The target is a PepSY domain-containing protein from Pseudomonadaceae, and the sequence shown may be a single domain of it. The site spans a helical face, neighbouring strands and nearby loops.

Target sequence: MHKNPLMLAGMLLMSGTVFAADTPGADWITLEEAAAKARQAGYTQLHALEADDGKWQGEGLKADGRKYEFHIDPRSGTVIKDKLD

The binder is a 126-residue nanobody, numbered sequentially along its chain rather than by an antibody scheme.

Starting sequence: DVQLVESGGGLVQAGGSLRVSCAASGRTFSLYAMGWFRQAPGKEREFVAAIYLSVDVTYYADSVKGRFTISRDSAKNTVYLQMNSLKPEDTAVYYCAAVSRQINTLKRFIEGVDYWGQGTQVTVSS

Folding the sequences together gives this model.
């Protein structure tokens, strides 16, 4: 994915409209869906969940009360990283 | 059609704690996220914290992580910012902010605020 943050003409329709940072593609799950997947995986509180570097990235507590950093695959919703902070 | 009213600001010694509140009224069912910004004299307004109301996901500026906690009481349409271990550099007017449309990134929250409160002063003396 070739990313130039400048005006990005590629999407067409850029005329009088400026889109901010890239939104998840049509095949990405939404932020709400990613949050649900994280809770299903055991994260009891969710902090800083957002699209970053081609994935959903976030932080959250688990039942042990400790904070973890995690990544969620933007299409499958699978937790693909789970690292104790 | 949404009004935000902050309260709870005041003077506190460095190292102390303070809790500010933001009550939302009006068409609050349309709100997607609420949060806090602050502005010190002569500086640009900066993001402090946000919470996405449908999923209770929270976000914090690096300068306040570990010291500030955002929370909400959905029964009262009220959002709180608990500020601990306060420093003189936390002195600012704290503004409540709300967004009524879906957003997928923190940047979209920061750039897309639809409603602002009038602000409440927090002063941290050294």
């Amino acid at each position: 994915m070739h990313k130039n943050p400048l005006m990005l003409a590629g999407m067409l329709l850029m005329s009088g409209t400026v889109f901010a940072a890239d939104t998840p593609g049509a095949d990405w799950i939404t932020l709400e869906e990613a949050a649900a997947k994280a809770r299903q995986a055991g994260y009891t509180q969710l902090h800083a969940l957002e699209a970053d570097d081609g994935k959903w990235q976030g932080e959250g507590l688990k039942a042990d009360g400790r904070k973890y950093e995690f990544h969620i695959d933007p299409r499958s919703g699978t937790v693909i990283k789970d690292k104790l902070d | 059609d949404v009004q935000l009213v902050e309260s709870g600001g005041g003077l506190v010694q460095a190292g102390g704690s303070l809790r500010v509140s933001c009550a939302a009224s009006g068409r609050t069912f349309s709100l997607y996220a609420m949060g806090w910004f602050r502005q010190a004299p002569g500086k640009e307004r900066e993001f402090v914290a946000a919470i996405y109301l449908s999923v209770d996901v929270t976000y914090y500026a690096d300068s306040v992580k570990g010291r500030f906690t955002i929370s909400r009481d959905s029964a009262k349409n009220t959002v709180y910012l608990q500020m601990n271990s306060l420093k003189p550099e936390d002195t600012a007017v704290y503004y409540c902010a709300a967004v009524s449309r879906q957003i997928n990134t923190l940047k979209r929250f920061i750039e897309g605020v639809d409603y602002w409160g009038q602000g409440t002063q927090v002063t941290v003396s050294s």

The target's helical part includes L31, E32, A35 and R39; the strands contribute Q45, L46, H47, E50, A51 and W56, and the loops D22, P24, A48 and L49. All structures and binding outcomes here are in silico predictions, judged by a model's rating of the interface, with nothing measured. Changes are always in the binder, and each mutant is compared with the parent, the best design so far. The starting design has no reliable placement on the target.

The first mutant changes Y to N at position 32 in CDR1 and V to L at position 55 in CDR2, neither with known contacts. It underperforms in silico. The binder is still unplaced, so neither change can be singled out.

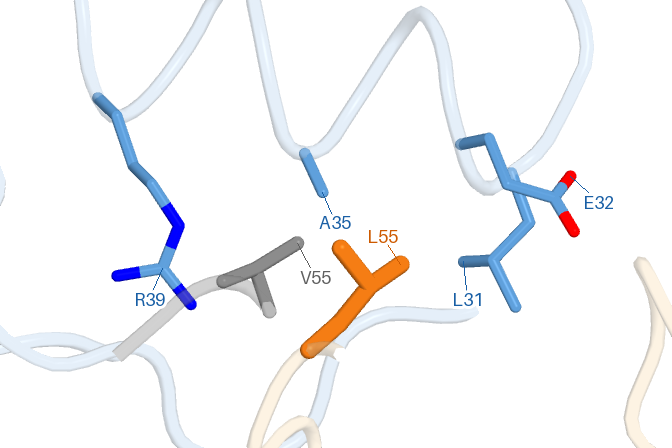
V to L at position 55 near target L31, E32, A35 and R39, with the old side chain gray, the new one orange and target residues blue. Only one of the repeated predictions is pictured each time, with dashes for its possible hydrogen bonds; the text goes by what most predictions agree on, which may be fewer bonds.

In CDR3, L goes to H at position 106, where the leucine has no assignable partner. The change is predicted to be deleterious. No dependable pose emerges to explain why.

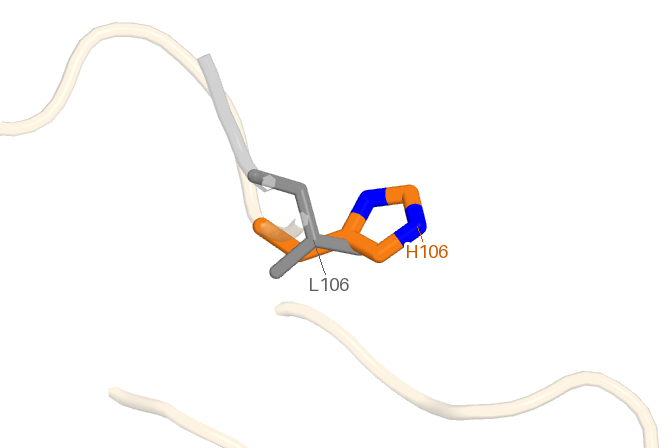
L to H at position 106, with the old binder laid onto the new pose and no target residue close enough to draw.

V to I at position 57 in CDR2 comes with I to N at position 103 in CDR3, again without known contacts. The pair is inferior by the score. With docking still uncertain, the added bulk and the added polarity cannot be assessed separately.

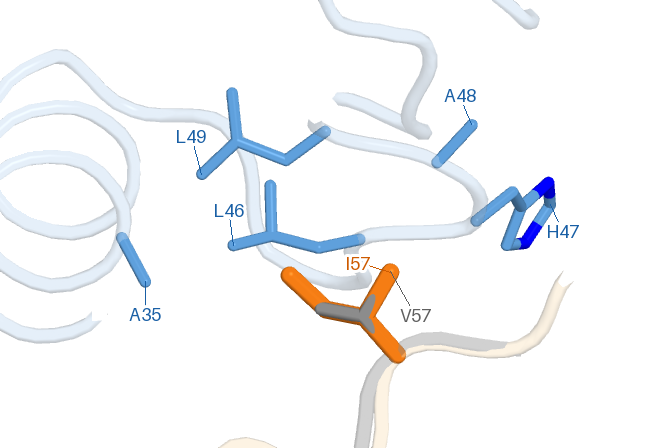
V to I at position 57 near target A35 and L46 to L49, with the old binder laid onto the new pose.

V to A at position 57 and Y to D at position 59 alter CDR2 residues that have no defined partners. This mutant is predicted to be damaging. Both changes remove hydrophobic surface, but there is no trustworthy pose to confirm that as the cause.

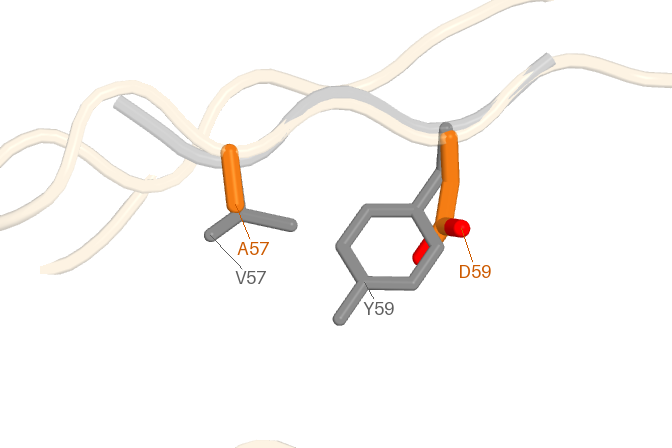
Y to D at position 59 and V to A at position 57, with the old binder laid onto the new pose and no target residue in range.

Also in CDR2, T goes to Y at position 58, with no contacts established for the threonine. The mutant outperforms by a wide margin in silico and becomes the parent. The complex now has a credible pose: Y58 lies against target Q45 and H47, and its backbone hydrogen-bonds to the backbones of target L46 and A48. The broad ring probably steadies a strand-like pairing between the chains.

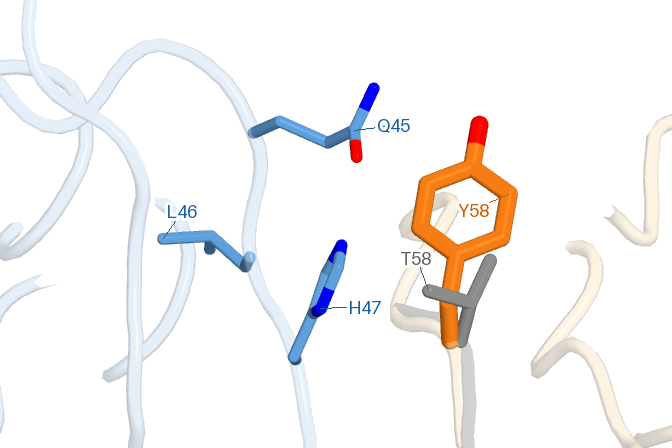
T to Y at position 58 beside target Q45, L46 and H47, with the old binder laid onto the new pose.

Next door, Y goes to I at position 59. The tyrosine rests on target A48 and L49 and hydrogen-bonds to the L49 backbone. The change is predicted to be strongly deleterious. The reliable pose disappears, perhaps because isoleucine offers neither a flat ring nor a side-chain hydrogen-bond donor.

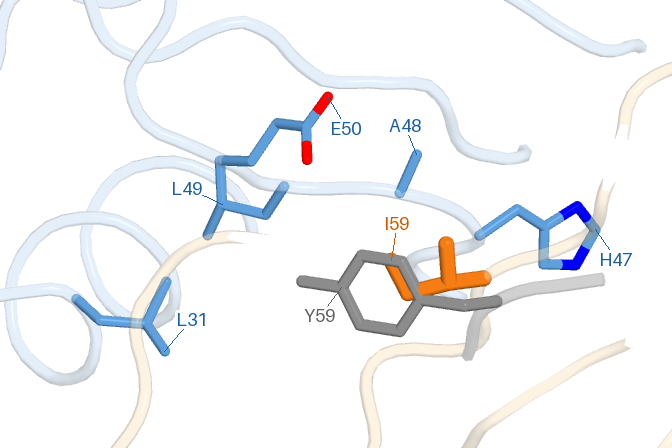
Y to I at position 59 near target L31 and H47 to E50.

V to I at position 55 enlarges a residue that sits against target E32 and A35, its backbone hydrogen-bonded to target R39. This is predicted to be neutral, and the parent stays. I55 keeps those contacts and reaches target L31, while binder N104 loses its backbone bond to target A51 and its packing on W56. Gain and loss may cancel.

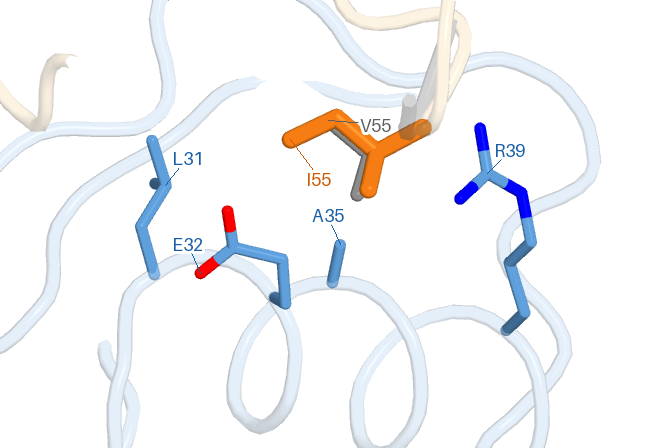
V to I at position 55 beside target L31, E32, A35 and R39.

S to R at position 54 replaces a CDR2 serine that only grazes target E32. The mutant is far superior by the score and is carried forward. R54 packs against E32, and binder Y52 now packs on and hydrogen-bonds to it, while binder Y32 and Q102 give up their hydrogen bonds to it. A long, positive side chain plausibly suits this acidic spot, although no salt bridge appears.

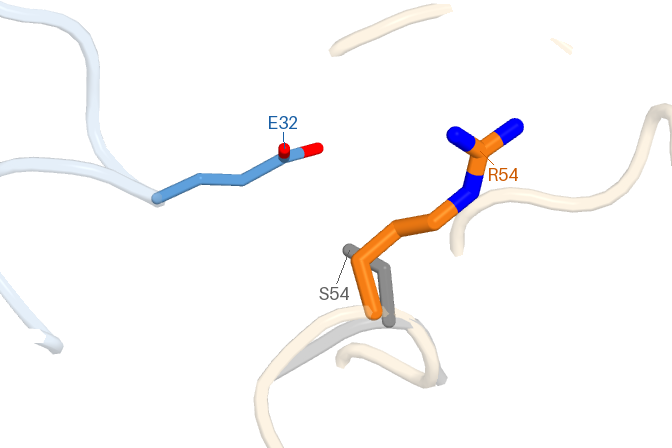
S to R at position 54 beside target E32.

D to E at position 56 lengthens a residue whose backbone hydrogen-bonds to target R39. The change is predicted to be severely damaging. That bond survives, but binder Y52 and R54 both lose hold of target E32. Since the charge is unchanged, the extra length may be disturbing the shape of CDR2.

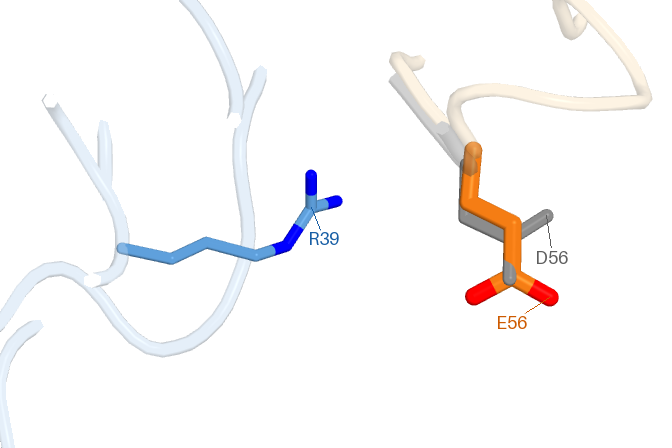
D to E at position 56 beside target R39.

Y to F at position 52 removes the hydroxyl from a CDR2 residue that packs on target L31 and E32 and hydrogen-bonds to E32. It underperforms heavily in silico. F52 keeps only L31. Binder R54 leaves E32, V55 leaves target A35, and N104 loses its backbone bond to target A51. A bulky ring with no polar tip may fit poorly beside the glutamate.

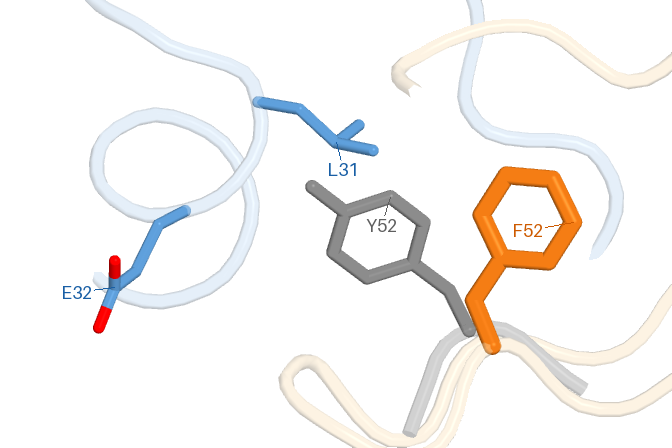
Y to F at position 52 beside target L31 and E32.

In CDR3, K goes to L at position 107, where the lysine makes no lasting contact with the target. The mutant is predicted to be highly deleterious. The leucine has no steady partner either, so the contacts leave this result unexplained.

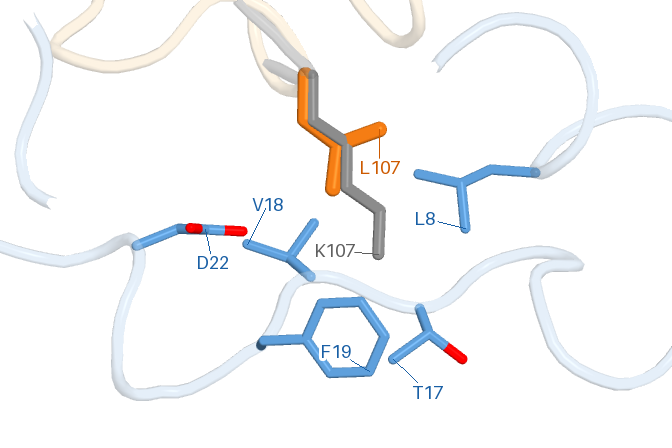
K to L at position 107 near target L8, T17, V18, F19 and D22, with the old binder laid onto the new pose.

Y to I at position 52 is paired with R to Q at position 108 in CDR3. The tyrosine engages target L31 and E32, while the arginine just brushes target T23. The pair is predicted to be advantageous and becomes the parent. I52 packs on L31 alone, and Q108 lightly touches target D22. Binder Y32 now packs on and hydrogen-bonds to E32, as R54 lets go of it and V57 leaves target H47. Isoleucine, smaller than phenylalanine, may leave room for that handover, but neither change is tested alone.

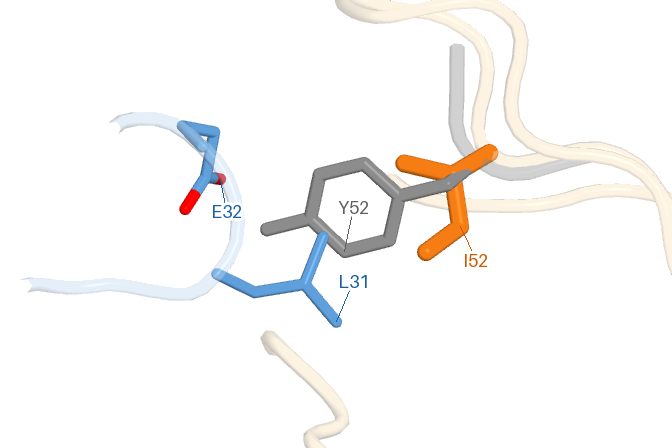
Y to I at position 52 beside target L31 and E32.

Q to E at position 102 puts a negative charge on a CDR3 residue in marginal contact with target E32. The change is predicted to be tolerated, with no real gain, so the parent stands. E102 has no stable partner, binder Y32 loses E32, and V55 loses target A35. Like charges may repel here, yet the result suggests that these contacts are not indispensable.

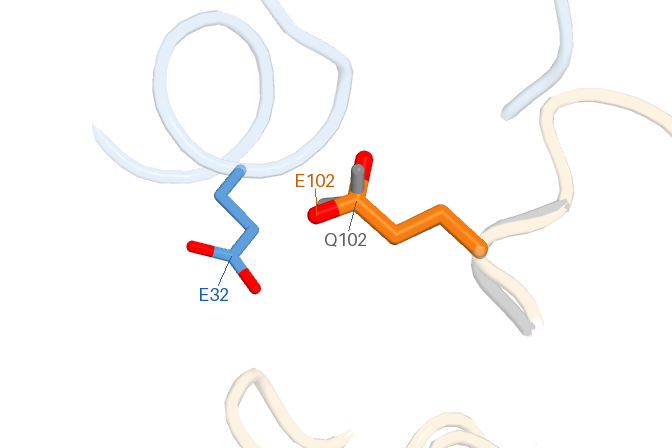
Q to E at position 102 near target E32.

Y to R at position 32 comes with Y to W at position 59. Binder Y32 packs on and hydrogen-bonds to target E32, and Y59 covers target A48 and L49. The mutant is far inferior by the score. R32 forms a salt bridge with E32, and binder R54 packs there again. W59 keeps the bond to the L49 backbone but packs on target L31 and A48, and binder Y58 loses target Q45. The larger ring may upset the strand pairing, though either change could be responsible.

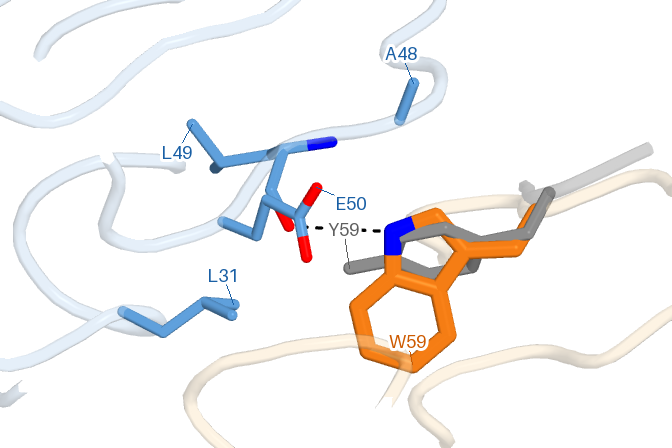
Y to W at position 59 near target L31, A48, L49 and E50.

Y to N at position 32, this time alone, shortens the CDR1 residue that holds target E32. It is predicted to be very damaging. N32 makes no persistent contact. Binder R54, V55 and V57 pick up target E32, L31 and H47 respectively, but N104 loses target P24, A51 and W56. Because losing the bond to E32 is tolerated elsewhere, the ring may matter more for supporting the neighbouring loops.

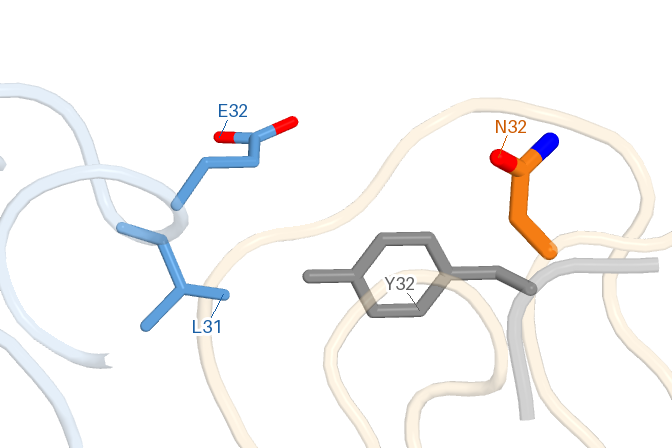
Y to N at position 32 near target L31 and E32.

Y to V at position 58 is combined with N to D at position 104. The tyrosine lies on target Q45 and H47; the CDR3 asparagine packs on target P24 and W56 and pairs its backbone with A51. In silico, the mutant underperforms badly. V58 retains the backbone pairing and H47 but not Q45, D104 only skims target P24, L31 and W56, and binder D56 loses its bond to target R39. Both the missing ring and a charge on a largely nonpolar patch could contribute.

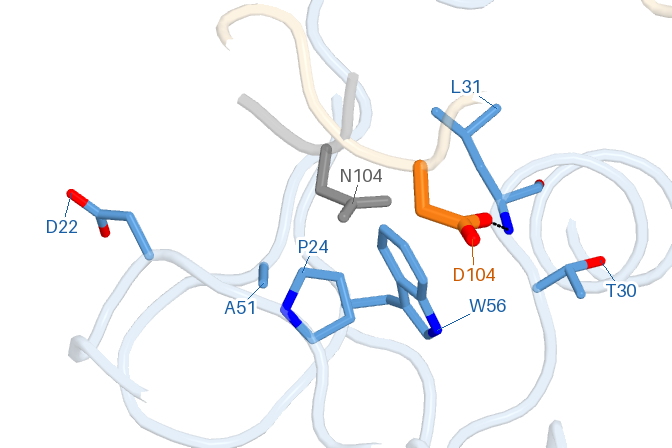
N to D at position 104 near target D22, P24, T30, L31, A51 and W56.

V to F at position 57 enlarges a side chain resting on target L46 and L49. The change is predicted to be sharply deleterious. F57 adds target L31 and A48, but the pose shifts. Binder Q102 reaches target T30 and N104 engages L31, while Y32 loses its bond to target E32 and Y58 loses Q45 and its backbone bond to L46. The ring seems too large to fit without prying the strand pairing apart.

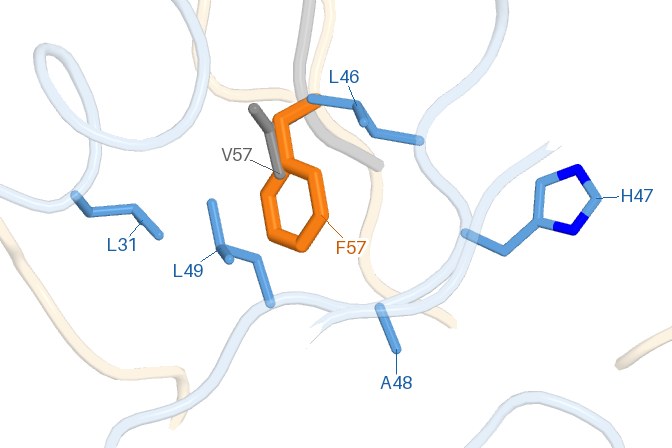
V to F at position 57 near target L31 and L46 to L49, with the old binder laid onto the new pose.

The best design carries T to Y at position 58, S to R at position 54, Y to I at position 52 and R to Q at position 108. It far outperforms the start in silico, with a confidently modelled interface.

Final sequence: DVQLVESGGGLVQAGGSLRVSCAASGRTFSLYAMGWFRQAPGKEREFVAAIILRVDVYYYADSVKGRFTISRDSAKNTVYLQMNSLKPEDTAVYYCAAVSRQINTLKQFIEGVDYWGQGTQVTVSS

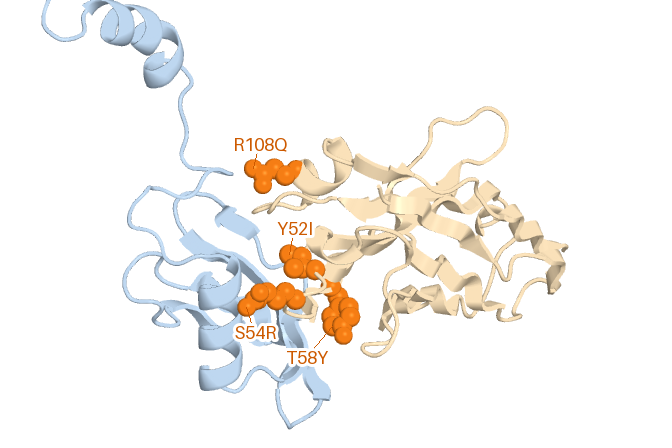
The final complex, with the target pale blue, the binder pale orange and side chains that differ from the start as orange spheres.

The predictions favor a binder whose CDR2 pairs with the backbone of target L46 to A48. That calls for tyrosine at position 58 over target Q45 and H47, tyrosine at 59 over A48 and L49, and a compact valine at 57 against L46 and L49.

Along the target's helix, they favor valine or isoleucine at 55, the short aspartate at 56 with its backbone bonded to R39, and tyrosine at 32 beside E32. Isoleucine at 52 sits on target L31, with support only in combination with glutamine at 108. Arginine at 54 is favored on arrival, though it has no steady contact in the final model. In CDR3, the uncharged N104 meets target P24, A51 and W56, T105 lies on D22 and E50, and the backbone of L106 bonds to E50.

The predictions argue against phenylalanine at 52 or 57, isoleucine at 59, glutamate at 56, asparagine at 32 and, for unclear reasons, leucine at 107. Extra contacts, even a salt bridge, bring no predicted benefit in the mutants that loosen Y58's hold on the target strand.